Side-chain changes in a minibinder against a Paraburkholderia TNT domain-containing protein

The starting design is a minibinder of 94 residues: MRFESFEDFARVLREAGSDEEIARAIREYAAQGLVDFDPDLPQLFSSLLDSSPSVVEALLEFADSLRSEEAREFARSARRILLRQLEEFRRRQQ

Its target is a TNT domain-containing protein from Paraburkholderia, possibly a single domain of it: MAESTTLEPGTLIDRFGNPTGTYTAPAGAPFNTRGLPTGAYDTPYNAYQVASPVTVQQSYVMPWFGSTTGIQFQLPQSVNSLLEQGVLAPVTLPNPPLK

The binder meets the target mainly through helix 3. There Asp40 forms a salt bridge with target Arg15 and joins Gln43 and Leu44 around target Tyr23, while Pro42, Phe45, Ser46 and Leu49 face the target loop running from Met62 to Phe65. Binder helix 5 covers the same loop with Glu73, Phe74, Ala78 and Ile81. Elsewhere, binder Glu7, Arg14, Phe37 and Asp50 touch target Thr20, Gln74, Pro37 and Met1, respectively.

Every structure and binding outcome here is a computed prediction, and nothing has been measured. Each variant is made from the best design so far, called the reference, and compared with it.

Variant 1. Q43G removes a helix 3 side chain that lies against target Tyr23, Leu36 and Gln72, at a position that also makes a backbone hydrogen bond with Gln72. The variant is predicted to bind about as well as the starting design, which remains the reference. Gly43 keeps the hydrogen bond, binder Asp40 gains contact with target Gly21, and binder Pro42 loses target Phe65. The glutamine's packing appears dispensable.

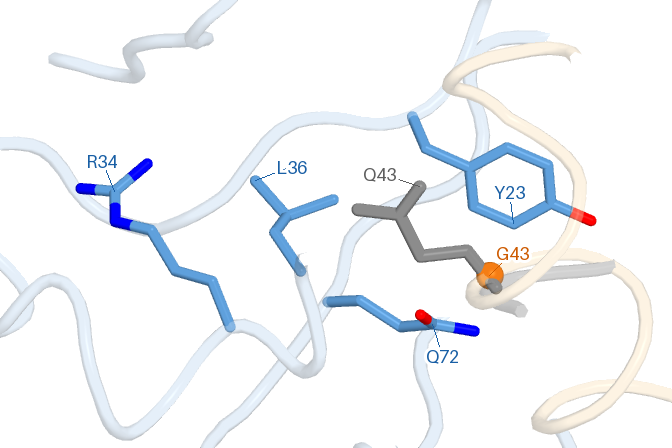
Q43G near target Tyr23, Arg34, Leu36 and Gln72, with the old side chain gray, the new orange and target residues blue, as in all close-ups. Each close-up shows one of several predicted models, with close polar atoms joined by dashes; some don't hold up in repeat predictions, and the text doesn't count them.

Variant 2. Binder Glu73, in helix 5, rests against target Phe65, and E73G takes its side chain away. Predicted binding is essentially unchanged, and the change is not kept. Gly73 has no lasting contact with the target, which suggests that a glutamate beside this aromatic ring contributes little.

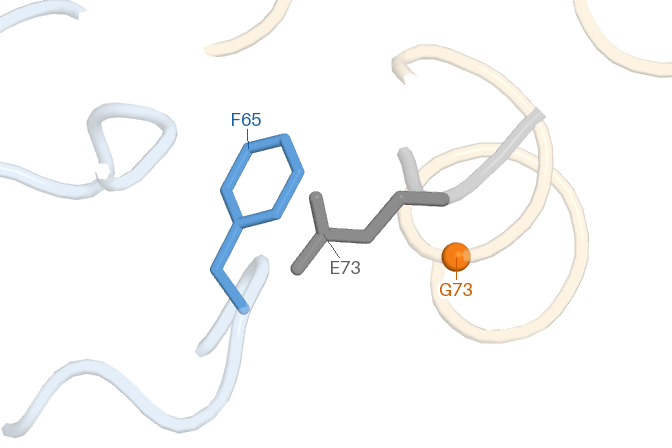
E73G beside target Phe65.

Variant 3. S47Y puts a large aromatic ring in helix 3, where the serine only grazes target Ala2, Tyr23, Ser59, Gln72 and Gln74. This variant is predicted to bind worse and is dropped. Its placement on the target is too uncertain for new contacts to be read. A serine with so many neighbours probably occupies a space too tight for tyrosine.

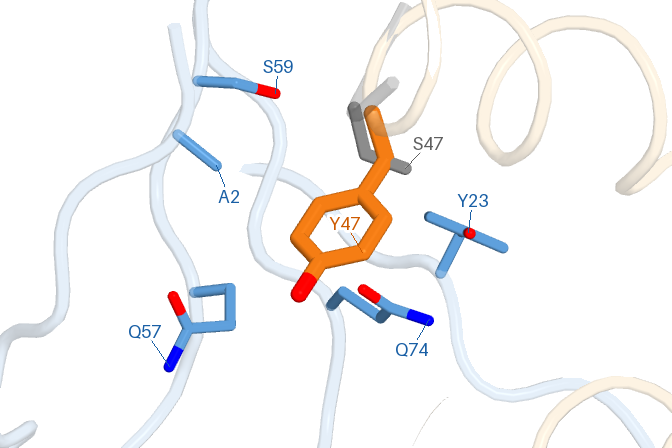
S47Y among target Ala2, Tyr23, Gln57, Ser59 and Gln74.

Variant 4. L44F exchanges the helix 3 leucine that leans on target Tyr23 for phenylalanine. The prediction is for worse binding, so leucine stays. No reliable bound arrangement emerges. Two aromatic rings can pair well, but they need suitable spacing and angles, and the larger, flat side chain may not fit where leucine does.

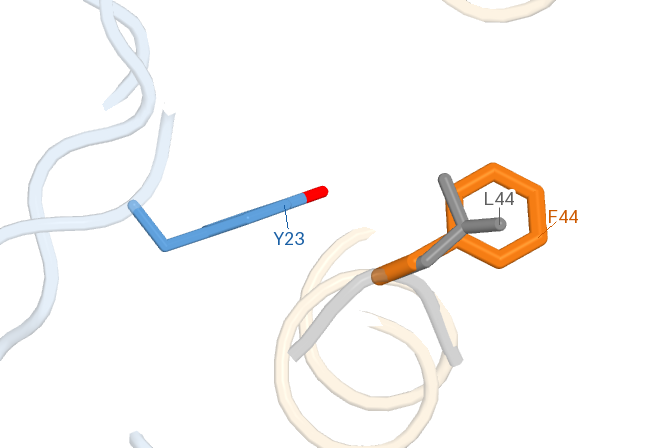
L44F next to target Tyr23.

Variant 5. Binder Ser46 hydrogen bonds to target Trp64 and to the backbone of target Met62, and S46V replaces it with a small hydrophobic residue. The variant is predicted to bind worse than the reference and is set aside. How it would sit is unclear. Valine has no hydroxyl to make those bonds, and its branched shape may also crowd the target loop.

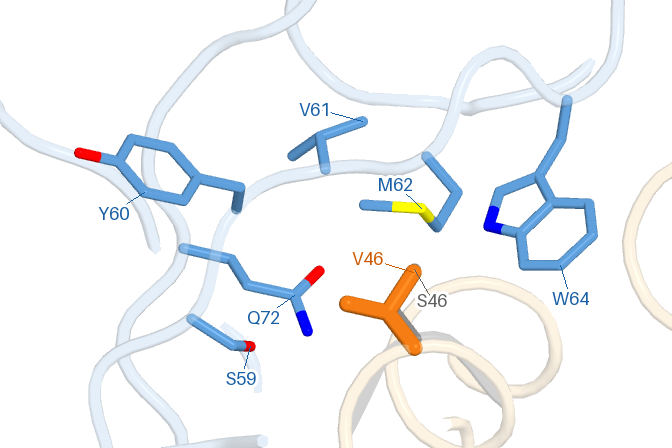
S46V laid onto the earlier design's pose, with target Ser59, Tyr60, Val61, Met62, Trp64 and Gln72.

Variant 6. Q43E keeps the shape of the glutamine that contacts target Tyr23, Leu36 and Gln72, but turns its amide into a carboxylate. Binding is predicted to be worse, and the reference stands. The modelled complex is not dependable enough to show contacts. Since glycine is tolerated here, the likely cost is a partly buried charge rather than the missing amide.

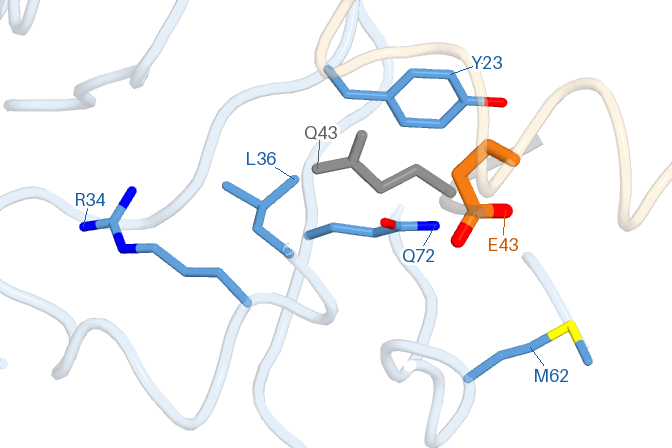
Q43E with target Tyr23, Arg34, Leu36, Met62 and Gln72.

Variant 7. Q43I offers the same target residues, Tyr23, Leu36 and Gln72, a branched hydrocarbon in place of glutamine. It is predicted to bind worse and is not carried forward. The binder has no well-defined position in the prediction. Isoleucine carries bulk close to the main chain, where it might disturb the backbone hydrogen bond with target Gln72.

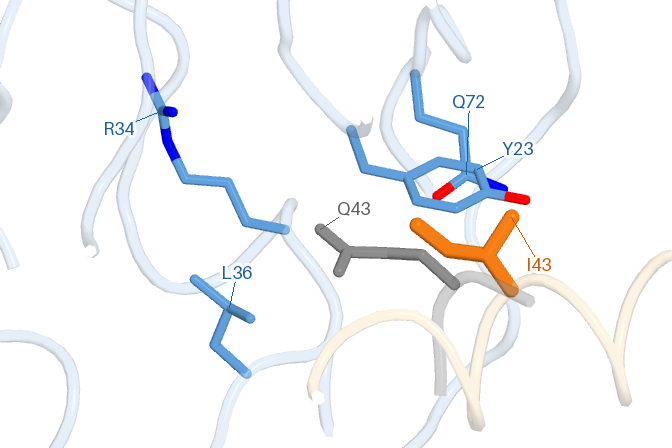
Q43I with target Tyr23, Arg34, Leu36 and Gln72.

Variant 8. E73R reverses the charge of the helix 5 residue that touches target Phe65. The variant is predicted to bind much like the reference, so Glu73 remains. Arginine can interact favorably with an aromatic face, yet Arg73 finds no consistent partner on the target. Together with E73G, this suggests that the position matters little to the interface.

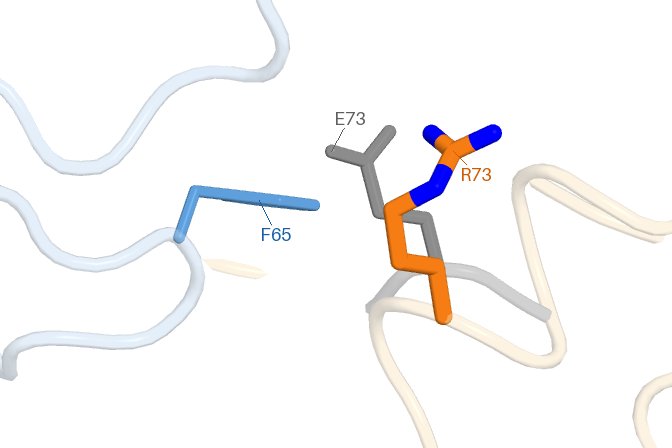
E73R beside target Phe65.

Variant 9. Q43M swaps the glutamine lying against target Tyr23, Leu36 and Gln72 for a flexible, unbranched, nonpolar side chain. Predicted binding is worse, and glutamine is retained. There is no trustworthy complex to inspect, but branching alone cannot account for the results at this position. The site seems to accept a long side chain only if it is neutral and polar.

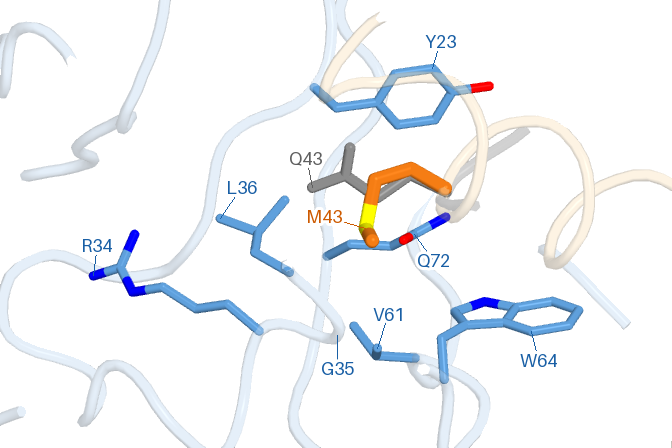
Q43M amid target Tyr23, Arg34, Gly35, Leu36, Val61, Trp64 and Gln72.

Variant 10. S51I places a larger, hydrophobic residue in helix 3, where the serine only brushes target Met1. The variant is predicted to bind better and becomes the reference. Ile51 itself makes no persistent target contact. Elsewhere, binder Arg14 gains a hydrogen bond to the backbone of target Pro76, and binder Phe37 leaves target Pro37. Contacts at the changed position do not explain the gain, which may come from a shift in how the binder sits.

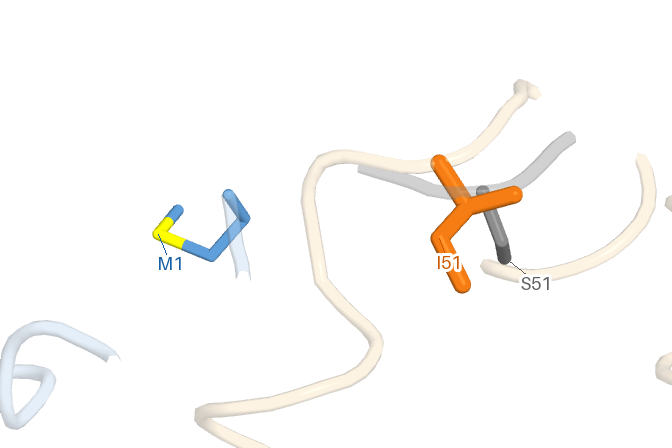
S51I near target Met1.

Variant 11. In the new reference, binder Asp40 forms its salt bridge with target Arg15, hydrogen bonds to the backbone of target Thr22 and touches target Tyr23. D40N removes the charge while keeping the size. The variant is predicted to bind far worse and is discarded. It cannot be placed on the target with confidence. Because asparagine is so close in shape, the loss most likely reflects the missing charge pair with target Arg15.

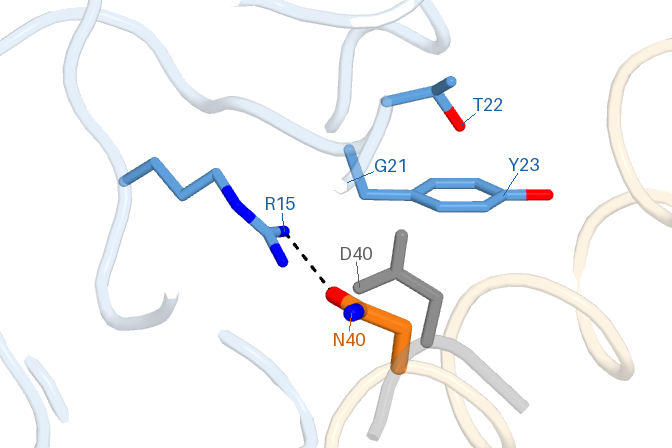
D40N with target Arg15, Gly21, Thr22 and Tyr23.

Variant 12. S47A removes the hydroxyl from the serine that lightly contacts target Ala2, Tyr23, Ser59 and Gln72. Far worse binding is predicted, so Ser47 stays. The bound arrangement is again uncertain. Alanine is small and suits a helix, which points to a polar role for the hydroxyl. Taken with S47Y, the position appears to need both small size and the ability to hydrogen bond.

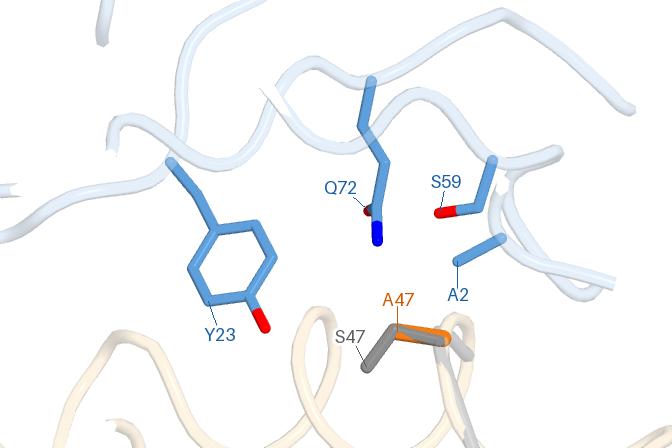
S47A among target Ala2, Tyr23, Ser59 and Gln72.

Variant 13. Q43S shortens the side chain that meets target Tyr23, Leu36 and Gln72 while keeping it neutral and polar. Predicted binding is about level with the reference, which is left as it is. Ser43 still touches target Tyr23, keeps the backbone hydrogen bond with target Gln72 and adds a side-chain bond to it, but no longer reaches target Leu36. This fits a site that tolerates a neutral polar side chain or none at all.

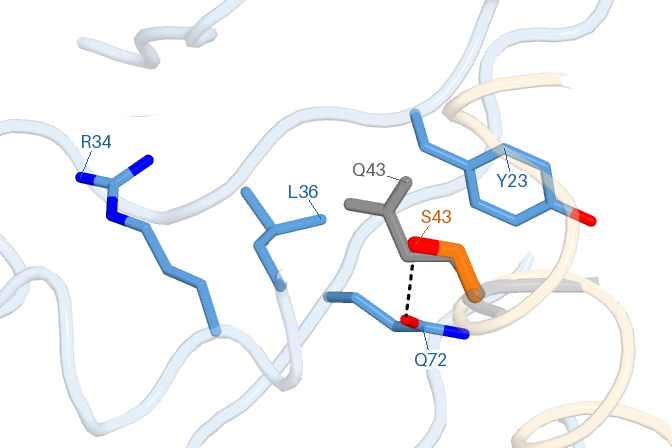
Q43S with target Tyr23, Arg34, Leu36 and Gln72.

Variant 14. Binder Arg14, in helix 1, lies along target Gln74 and Pro76 and hydrogen bonds to the Pro76 backbone. R14E shortens it and reverses its charge. The variant is predicted to bind far worse, and arginine is kept. Glu14 holds no stable contact with the target. A proline backbone offers a carbonyl that needs a hydrogen bond donor, so glutamate probably lacks both the chemistry and the reach.

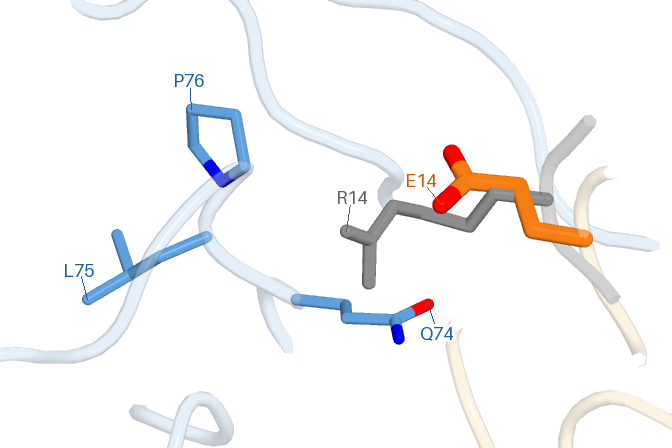
R14E beside target Gln74, Leu75 and Pro76.

Variant 15. A10E introduces a longer, acidic side chain in helix 1, where alanine only just reaches target Gln74. This variant is predicted to bind better and takes over as the reference, carrying S51I/A10E. Glu10 hydrogen bonds to target Thr22, while binder Arg14 stops touching target Gln74. The gain plausibly comes from spanning a gap to a polar partner that alanine cannot use.

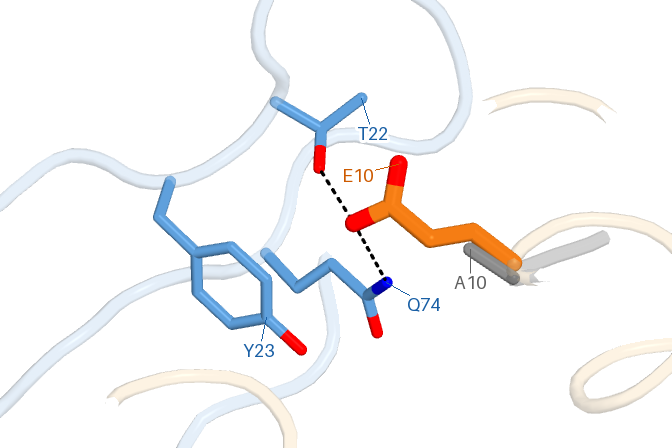
A10E with target Thr22, Tyr23 and Gln74.

Variant 16. Binder Leu49 sits against target Met62, and L49I moves the branch point of the side chain without altering its size. Better binding is predicted, and the reference becomes S51I/A10E/L49I. Ile49 still contacts target Met62, and binder Arg14 gives up its packing against target Pro76. The contacts offer no clear explanation, though isoleucine may fit the methionine more closely.

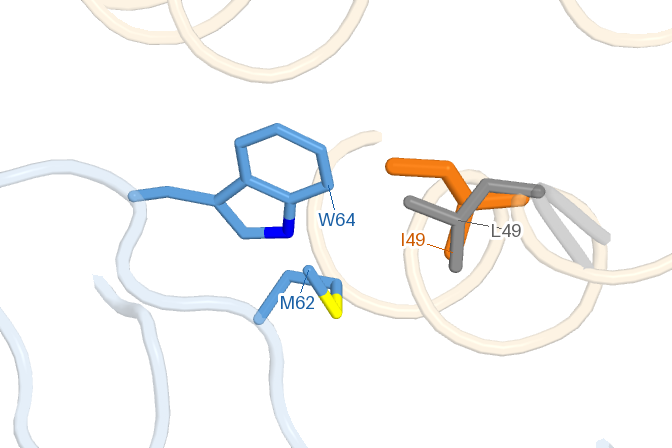
L49I next to target Met62 and Trp64.

Variant 17. E7P puts proline early in helix 1, replacing a glutamate that now makes only marginal contact with target Thr20. The variant is predicted to bind about the same, and the change is not adopted. Pro7 does not consistently touch the target. There is little contact to lose, and proline is often tolerated near the start of a helix, which may explain the result.

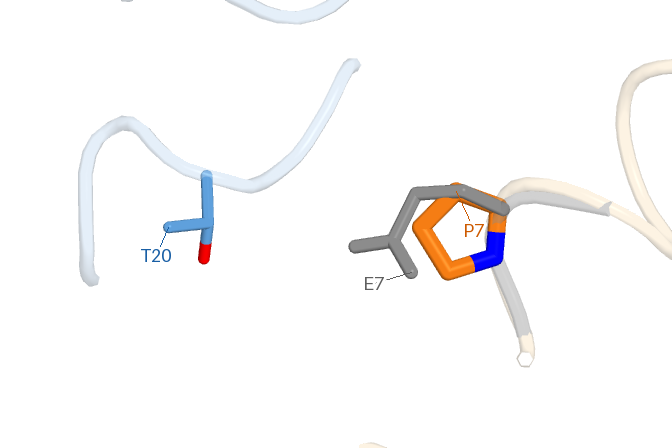
E7P near target Thr20.

The best design overall carries A10E/L49I/S51I and is predicted to bind far better than the starting design, with a confidently modelled interface. Its sequence is: MRFESFEDFERVLREAGSDEEIARAIREYAAQGLVDFDPDLPQLFSSLIDISPSVVEALLEFADSLRSEEAREFARSARRILLRQLEEFRRRQQ

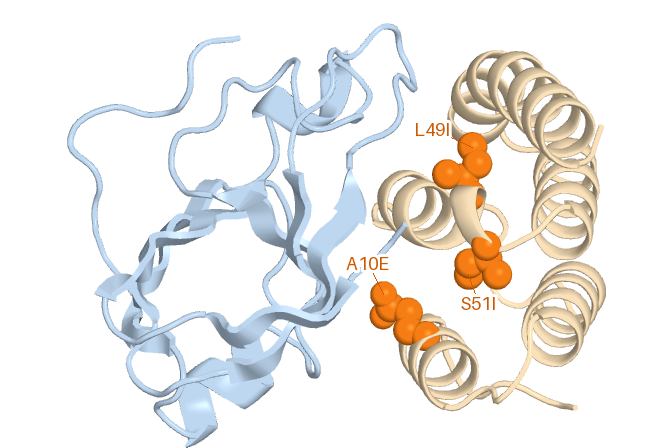
The final complex, with the target pale blue, the binder pale orange and the side chains changed by A10E/L49I/S51I as orange spheres.

Against this target, the predictions favor a helix that presents precise polar groups alongside hydrophobic packing. Binder position 40 needs a negative charge facing target Arg15. Positions 46 and 47 favor serine: in the final model, Ser46 hydrogen bonds to target Trp64 and the Met62 backbone, and Ser47 to target Tyr23. Leucine is preferred to phenylalanine at 44, against target Tyr23, and isoleucine to leucine at 49, against target Met62. Binder Pro42, Phe45, Phe74, Ser77, Ala78 and Ile81 surround target Trp64, although no variant tests them.

On helix 1, the predictions favor long side chains that reach polar partners, with glutamate at 10 for target Thr22 and Gln74, and arginine at 14 for the backbone of target Pro76. Binder Ile51 appears to help indirectly, while positions 7 and 73 are indifferent to the changes tried. The changes to avoid in the binder are neutralizing Asp40, reversing the charge of Arg14, removing the hydroxyl at 46 or 47, adding an aromatic ring at 44 or 47, and placing an acidic or sizeable hydrophobic residue at 43, where glutamine, serine and glycine are predicted to serve about equally well.